Interviewer: The target is a bacterial cupin type-1 domain-containing protein: MTGELIIETFEAVAWKDFPHAPGVQYVDVEGSIFSPGPFLARVRFGAGMETRPHAHKAPFVDRNTVISGTLHVGIGDTFDRSKGVAVHAGGVVAIPPGMPHFAWSDEETVVHVHGEGPWISNA

The starting nanobody, numbered sequentially like the target, is: QVQLVESGGGLVQPGGSLRLSCAASGFTSSPIIMGWYRQAPGKQRELVARFIYDGNTDYADSVKGRFTISGDNAKNTVYLQMNSLKPEDTAVYYCNAEVLRRGYLFESDDYWGQGTQVTVSS

Structure prediction before any mutation:
Amino acid sequence: MTGELIIETFEAVAWKDFPHAPGVQYVDVEGSIFSPGPFLARVRFGAGMETRPHAHKAPFVDRNTVISGTLHVGIGDTFDRSKGVAVHAGGVVAIPPGMPHFAWSDEETVVHVHGEGPWISNA
Amino acid sequence: QVQLVESGGGLVQPGGSLRLSCAASGFTSSPIIMGWYRQAPGKQRELVARFIYDGNTDYADSVKGRFTISGDNAKNTVYLQMNSLKPEDTAVYYCNAEVLRRGYLFESDDYWGQGTQVTVSS
Repeated sequence: MTGELIIETFEAVAWKDFPHAPGVQYVDVEGSIFSPGPFLARVRFGAGMETRPHAHKAPFVDRNTVISGTLHVGIGDTFDRSKGVAVHAGGVVAIPPGMPHFAWSDEETVVHVHGEGPWISNA
Repeated sequence: QVQLVESGGGLVQPGGSLRLSCAASGFTSSPIIMGWYRQAPGKQRELVARFIYDGNTDYADSVKGRFTISGDNAKNTVYLQMNSLKPEDTAVYYCNAEVLRRGYLFESDDYWGQGTQVTVSS
């Protein structure tokens, strides 16, 4: 398949719950966050969401574009809010594979995550 | 104790069918992905099919149209229906389960069954 036209306006979103991470939801726009191959997903982080420090395996680059709210991102293997950088709506972050990082949101935050999957089983 | 138990392997003629089953037990959280990999003598283990908890599936190109993976959430079981079998499908088939660690967004553990032999012989 050389490409399929995708038009997604998000006017009626069938959110899926992320397993074992309450307050995290997603919808796949292209591909699947769990599958190899190109993917694009919209992810909604609830207020108070935190990740533990983690790193993704090569060759995945963890690319996020913030759509609404603010995603706080820190680099390191220990969760430390003082090391976070606020990424506001319109902002982007791209985290190389193997780089430990953590994130949190103080308010509902929506991002687009994209790259060469899988996103989830890459940790 | 976490266990993955495969069944349904055996000897079959080319063009025949087999149905593999893999039952998962002892997990505190249901697997997010269950699937089948295979390894022929002298080859690396390769993906055959994956069943994702949200209903999505992945297949290796070599089995598309011939193999179908399906899941039974009530039994924590996945099935691989293998039709139009070819000698090239001869391998040990391994069940795999991937389970997210509770409280983690991205960390998971892989579990493997002991394998079941599928032999397609003319």

Designer: All the structures and binding effects we discuss are predicted, not measured.

Interviewer: In the binder's CDR2, Asn56 only grazes target Lys16, Asp28 and Ser32. Is binding impaired by Asn56His?

Designer: Not at all; predicted binding is enhanced, and this mutant becomes the current lead. The histidine rests against target Ser32, perhaps filling space that asparagine leaves open. Elsewhere, binder Ser29 and Asp110 gain hydrogen bonds to target His20 and Asn122, respectively.

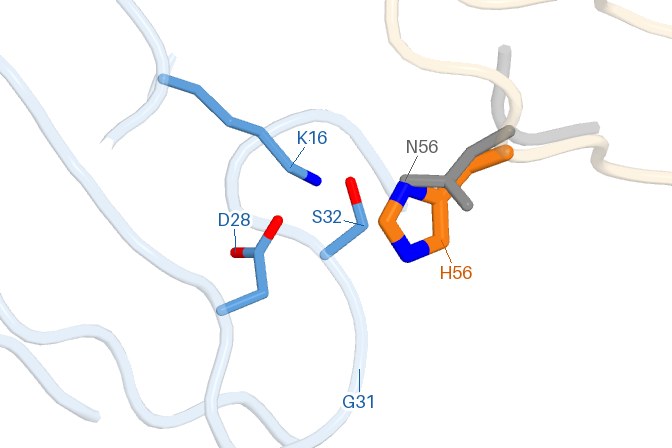
Asn56His, with the old side chain gray, the new one orange, and target Lys16, Asp28, Gly31 and Ser32 blue. Here and below, any dashes link polar atoms that lie close in one sampled model; the text goes by what most predictions agree on, which may be fewer bonds.

Interviewer: Tyr104 in CDR3 lies against target Arg52 and hydrogen-bonds to it. Tell me if Tyr104Phe compromises binding.

Designer: No, modelled binding is intact, though no better, so the lead stays. Phenylalanine keeps the packing without the hydrogen bond, suggesting the hydroxyl is dispensable.

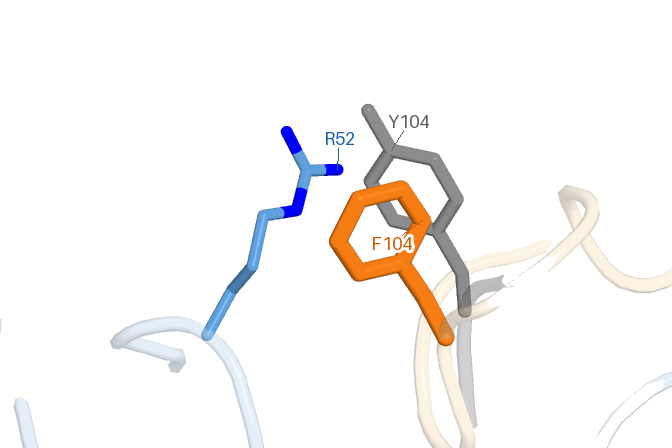
Tyr104Phe beside target Arg52.

Interviewer: Ser29 in CDR1 hydrogen-bonds to target His20, as binder Tyr104 does to Arg52. Is Ser29Asn/Tyr104Leu a weaker or stronger partner?

Designer: Stronger, the prediction suggests, and both substitutions carry forward. Each new residue touches the same target partner without the hydrogen bond, and binder Asp110 loses its bond to target Asn122. These contacts don't explain the gain, and neither substitution can be credited alone.

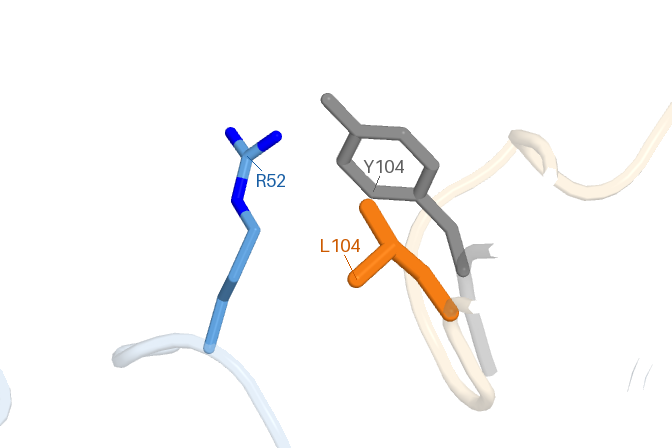
Tyr104Leu beside target Arg52.

Interviewer: Arg50 in CDR2 hydrogen-bonds to the backbone of target Phe34. Arg50Lys: good idea or bad idea for binding?

Designer: Bad idea; predicted binding drops sharply, and no reliable binding arrangement emerges. Lysine keeps the charge, so arginine's reach and hydrogen-bonding geometry probably matter.

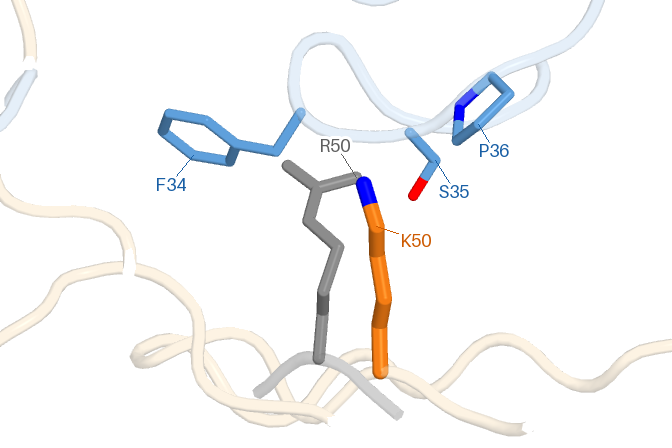
Arg50Lys with target Phe34, Ser35 and Pro36.

Interviewer: Binder Leu104 now leans on target Arg52. Does Leu104Met favour binding or disfavour it?

Designer: Neither, by the prediction, so leucine stays. Methionine also meets Arg52, while binder Glu98, Ser108 and Asp110 pick up contacts with target Asn122 to no clear benefit. The position seems to tolerate several hydrophobic shapes.

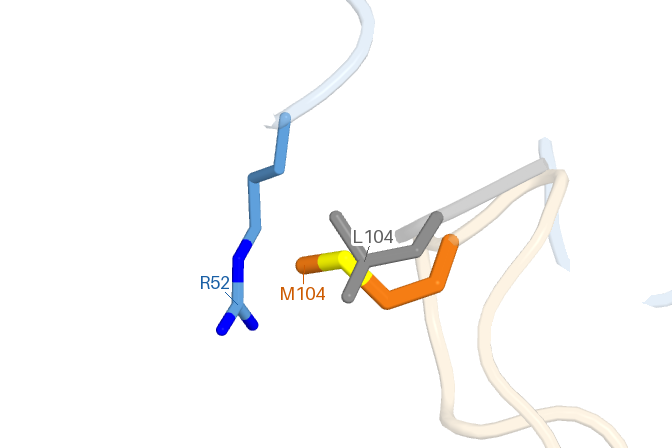
Leu104Met beside target Arg52.

Interviewer: Back to binder Arg50 and its bond to the target's Phe34 backbone. Is binding impaired by Arg50Ile?

Designer: Yes, severely in the model, which cannot place the nanobody with confidence. The likely reason is that isoleucine's short, nonpolar side chain cannot donate that hydrogen bond.

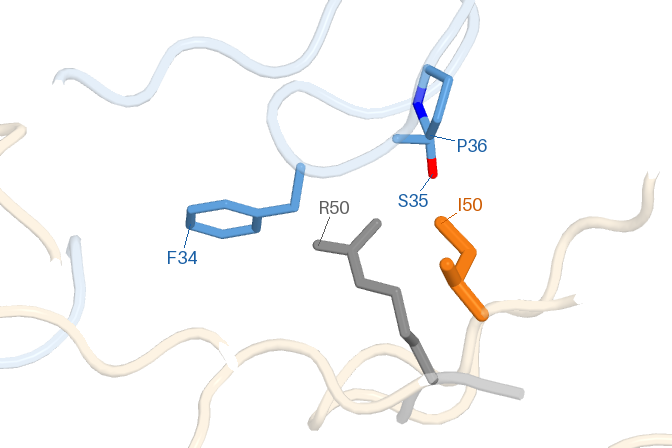
Arg50Ile with target Phe34, Ser35 and Pro36.

Interviewer: In the current lead, binder His56 sits against target Asp28 and Ser32. Tell me if reverting it, His56Asn, compromises binding.

Designer: Yes, predicted binding is badly compromised. Asparagine hardly reaches either residue, which supports the idea that the larger histidine ring supplies useful packing.

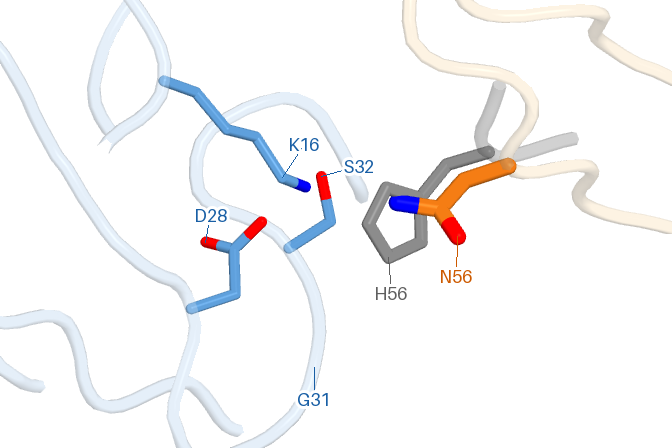
His56Asn with target Lys16, Asp28, Gly31 and Ser32.

Interviewer: Phe106 in CDR3 nestles among target Thr51, His54, His56, Trp119 and Ile120. Is the Phe106Tyr mutant a weaker or stronger partner?

Designer: Far weaker, as computed, with no dependable structure to inspect. I infer that this largely aromatic pocket lacks room or a bonding partner for the added hydroxyl.

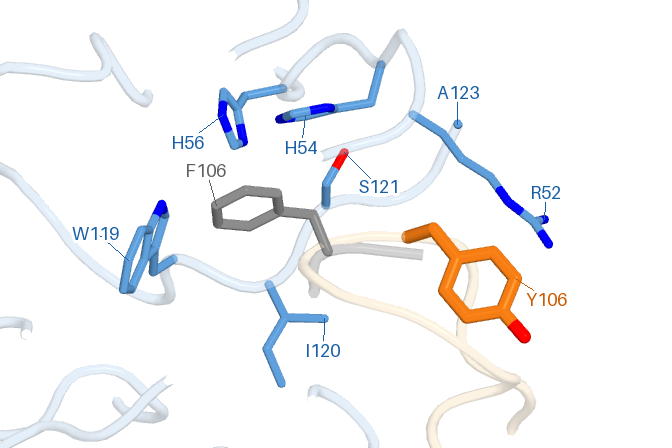
Phe106Tyr with target residues including His54, His56, Trp119 and Ile120.

Interviewer: Glu98 in CDR3 hydrogen-bonds to target Ser121. So, Glu98Asp: good idea or bad?

Designer: Bad idea; expected affinity falls. The shorter aspartate keeps both the charge and the bond, so the contacts leave this loss unexplained.

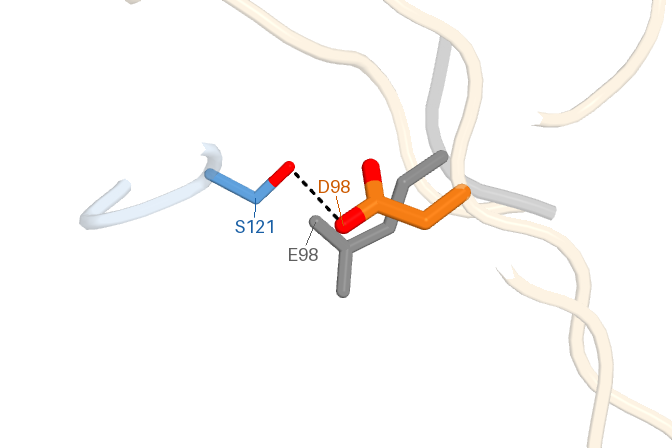
Glu98Asp beside target Ser121.

Interviewer: Arg102 in CDR3 has no consistent contact with the target. Does Arg102Glu favour binding or disfavour it?

Designer: It favours predicted binding, and this becomes the current lead. The backbones of binder Glu102 and Gly103 now hydrogen-bond to target Arg52. Binder Leu104 shifts its packing from Arg52 to target Phe18, which binder Leu105 leaves, and binder Leu100 reaches target Pro19. Reversing the charge may ease repulsion from Arg52 and let the loop settle, although no salt bridge appears.

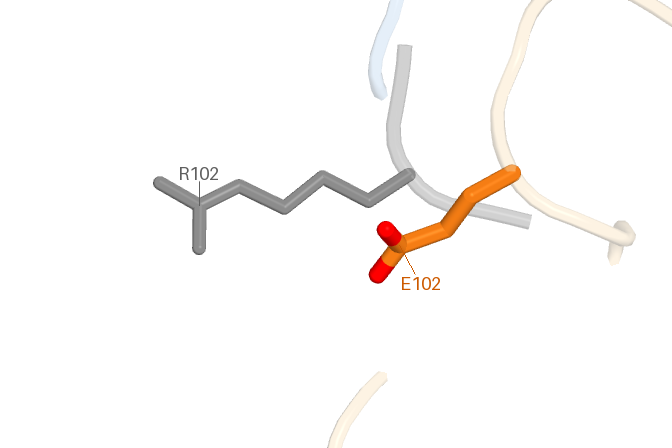
Arg102Glu, with no target residue close enough to draw.

Interviewer: Asp54 in CDR2 forms a salt bridge with target Lys16 and a hydrogen bond with Tyr26, close to the target's like-charged Asp28. Is binding impaired by Asp54Glu?

Designer: Yes, modelled binding is greatly impaired. Glutamate keeps those interactions, but the nanobody shifts, and its Arg50 and Tyr53 lose their bonds to the target backbone. The extra methylene probably preserves local contacts at its neighbours' expense.

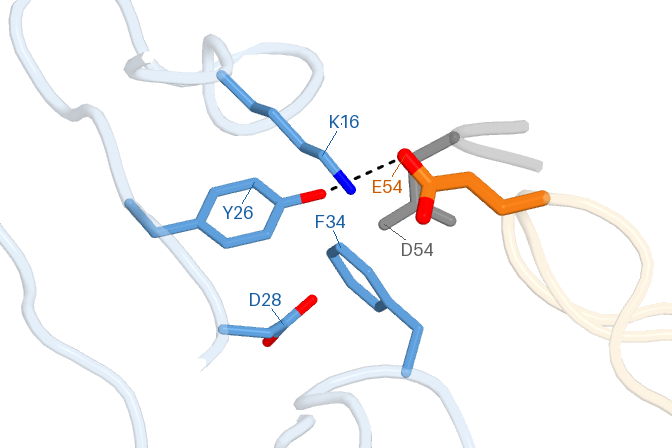
Asp54Glu with target Lys16, Tyr26, Asp28 and Phe34.

Interviewer: Binder Asp54 holds target Lys16 and Tyr26, while Leu105 in CDR3 now touches target Arg52. Tell me if Asp54Ile/Leu105Tyr compromises binding.

Designer: Yes, heavily in the prediction, and the nanobody's placement is uncertain. Isoleucine cannot make aspartate's polar interactions, a plausible cause, but the tyrosine may contribute too.

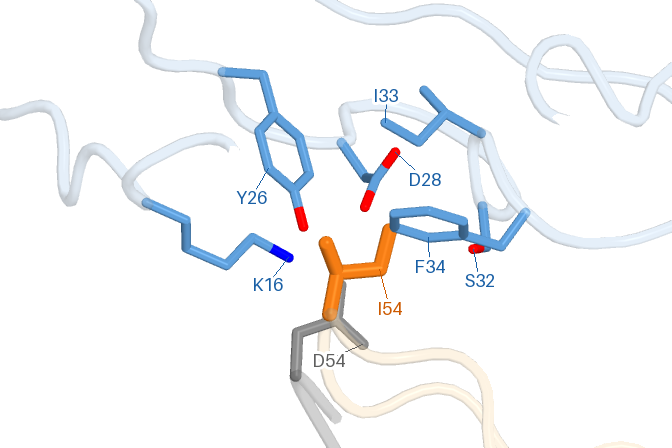
Asp54Ile laid onto the earlier design's pose, with target residues including Lys16, Tyr26 and Asp28.

Interviewer: Binder Gly103 bonds backbone to backbone with target Arg52, which binder Leu105 also touches. Is Gly103Ile/Leu105Glu a weaker or stronger partner?

Designer: Much weaker, it appears from the model. Ile103 meets target His20 and Ala21, Glu105 stays against Arg52, and binder Glu102 even gains a salt bridge to it. However, binder positions 103 and 104 lose their backbone bonds to Arg52. The loop's shape may depend on glycine's flexibility, though neither substitution is isolated here.

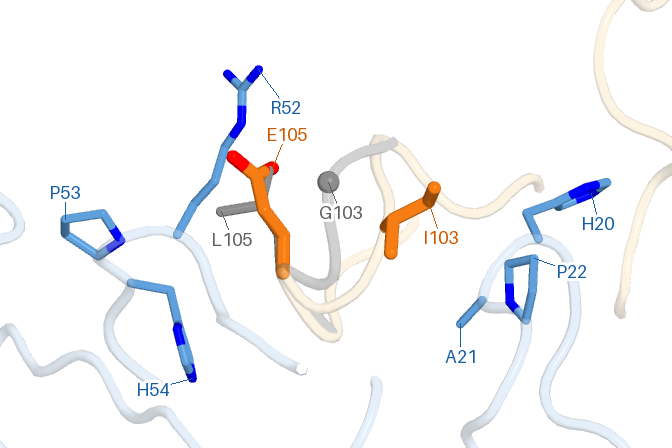
Gly103Ile/Leu105Glu with target residues including His20, Ala21 and Arg52.

Interviewer: Binder Gly103 pairs with target Arg52, and Ser108 in CDR3 bonds along the target backbone from Ser121 to Ala123. Gly103Tyr/Ser108Gln: good idea or bad?

Designer: Bad idea; computed binding drops. Tyr103 reaches target Ala21 and Pro22, while Gln108 contacts target Ile120, Ser121 and Asn122. Yet the backbone pairing with Arg52 disappears again, as does that with Ser121 and Ala123, and binder Leu100 and Leu104 leave target Phe18. The new contacts apparently don't compensate, whichever substitution is responsible.

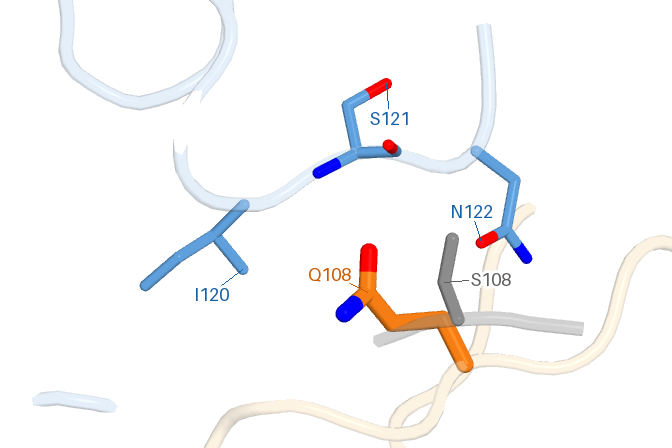
Ser108Gln with target Ile120, Ser121 and Asn122.

Interviewer: Binder Arg50 still bonds to the backbone of target Phe34. Does Arg50Tyr favour binding or disfavour it?

Designer: It strongly disfavours predicted binding, leaving no trustworthy complex. Like lysine and isoleucine, tyrosine presumably cannot stand in for a guanidinium group on a long, flexible arm.

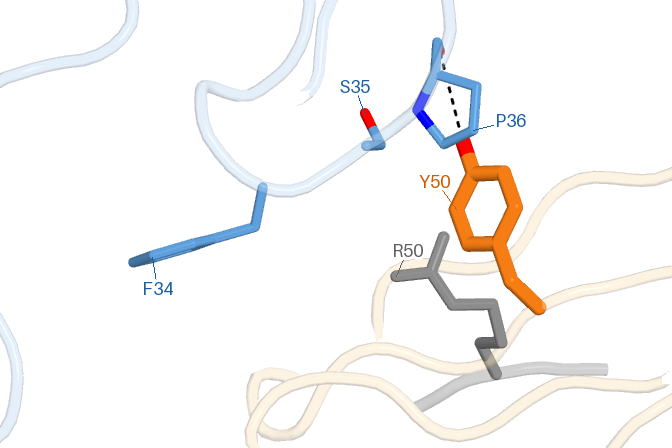
Arg50Tyr with target Phe34, Ser35 and Pro36.

Interviewer: The target pocket around binder Phe106 now includes Phe18 alongside Thr51, His54, His56, Trp119 and Ile120. Is binding impaired by Phe106Leu?

Designer: Yes, the expected loss is large. Leucine keeps target Phe18, His56 and Trp119 and adds a backbone bond to Ser121, but loses Thr51, His54 and Ile120. The loop's backbone pairing with target Arg52 also goes. Given the tyrosine result, the pocket seems closely fitted to an unsubstituted phenyl ring.

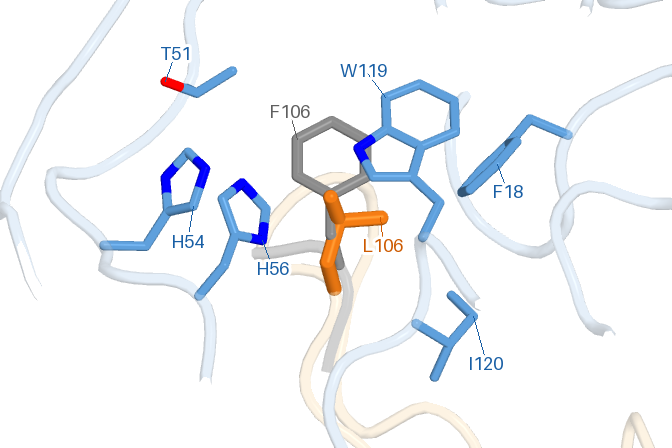
Phe106Leu with target Phe18, Thr51, His54, His56, Trp119 and Ile120.

Interviewer: Asn29 in CDR1 touches target His20, and Ile52 in CDR2 rests on target Phe34. Tell me if Asn29Thr/Ile52Trp compromises binding.

Designer: Yes, predicted binding suffers greatly. Thr29 hydrogen-bonds to His20, and Trp52 spreads across target Phe34, Ser35 and Pro36, bonding to the Phe34 backbone. But the nanobody moves: its Ile33 and Arg50 lose their hold on Phe34, and its Ile32 leaves target Pro19. Tryptophan's bulk is my suspect, although the paired substitutions prevent a firm attribution.

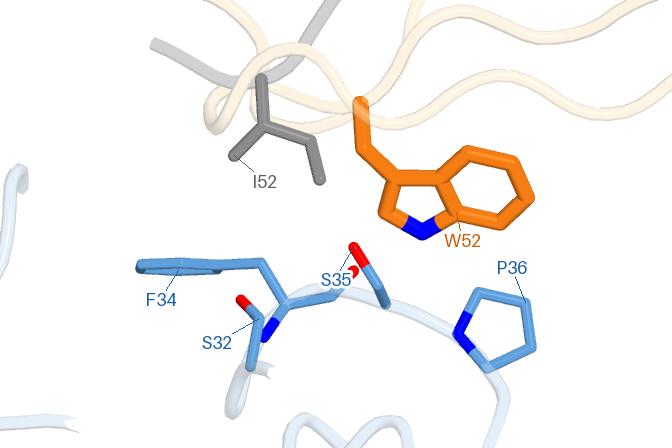
Ile52Trp with target Ser32, Phe34, Ser35 and Pro36.

Interviewer: Which design comes out best overall?

Designer: The Ser29Asn/Asn56His/Arg102Glu/Tyr104Leu mutant, with a confidently modelled interface and far better predicted binding than the start: QVQLVESGGGLVQPGGSLRLSCAASGFTNSPIIMGWYRQAPGKQRELVARFIYDGHTDYADSVKGRFTISGDNAKNTVYLQMNSLKPEDTAVYYCNAEVLREGLLFESDDYWGQGTQVTVSS

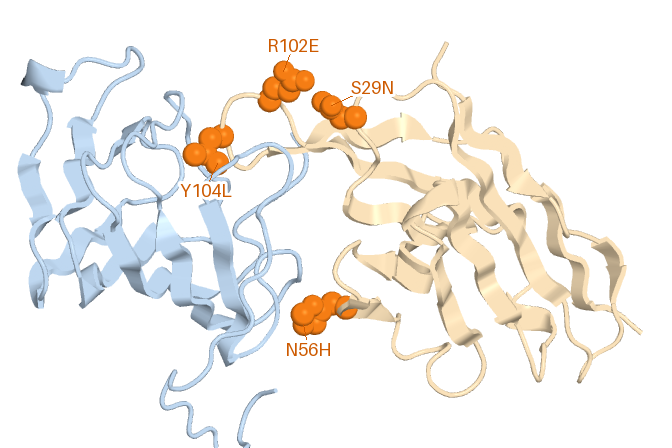
The final complex, with the target pale blue, the binder pale orange, and side chains that differ from the start as orange spheres.

Interviewer: What does this target want from a binder?

Designer: Around target Phe34, the predictions favour hydrophobic packing from binder Ile32, Ile33, Ile52 and Tyr53, with arginine at binder position 50 to bond the backbone. Nearby they prefer the short Asp54 for target Lys16 and Tyr26, and histidine over asparagine at binder position 56.

In CDR3, they favour Phe106 in the aromatic pocket, glutamate at 98 and 102, and a hydrophobic residue at 104, where there seems to be some latitude. They also favour keeping Gly103, Leu104 and Ser108 paired with the target backbone.

They disfavour replacing binder Arg50, Asp54 or Phe106, even conservatively. Added bulk at binder positions 52 and 103 also looks risky, though that evidence comes only from double mutants. Above all, they argue against trading the existing backbone hydrogen bonds for extra side-chain contacts.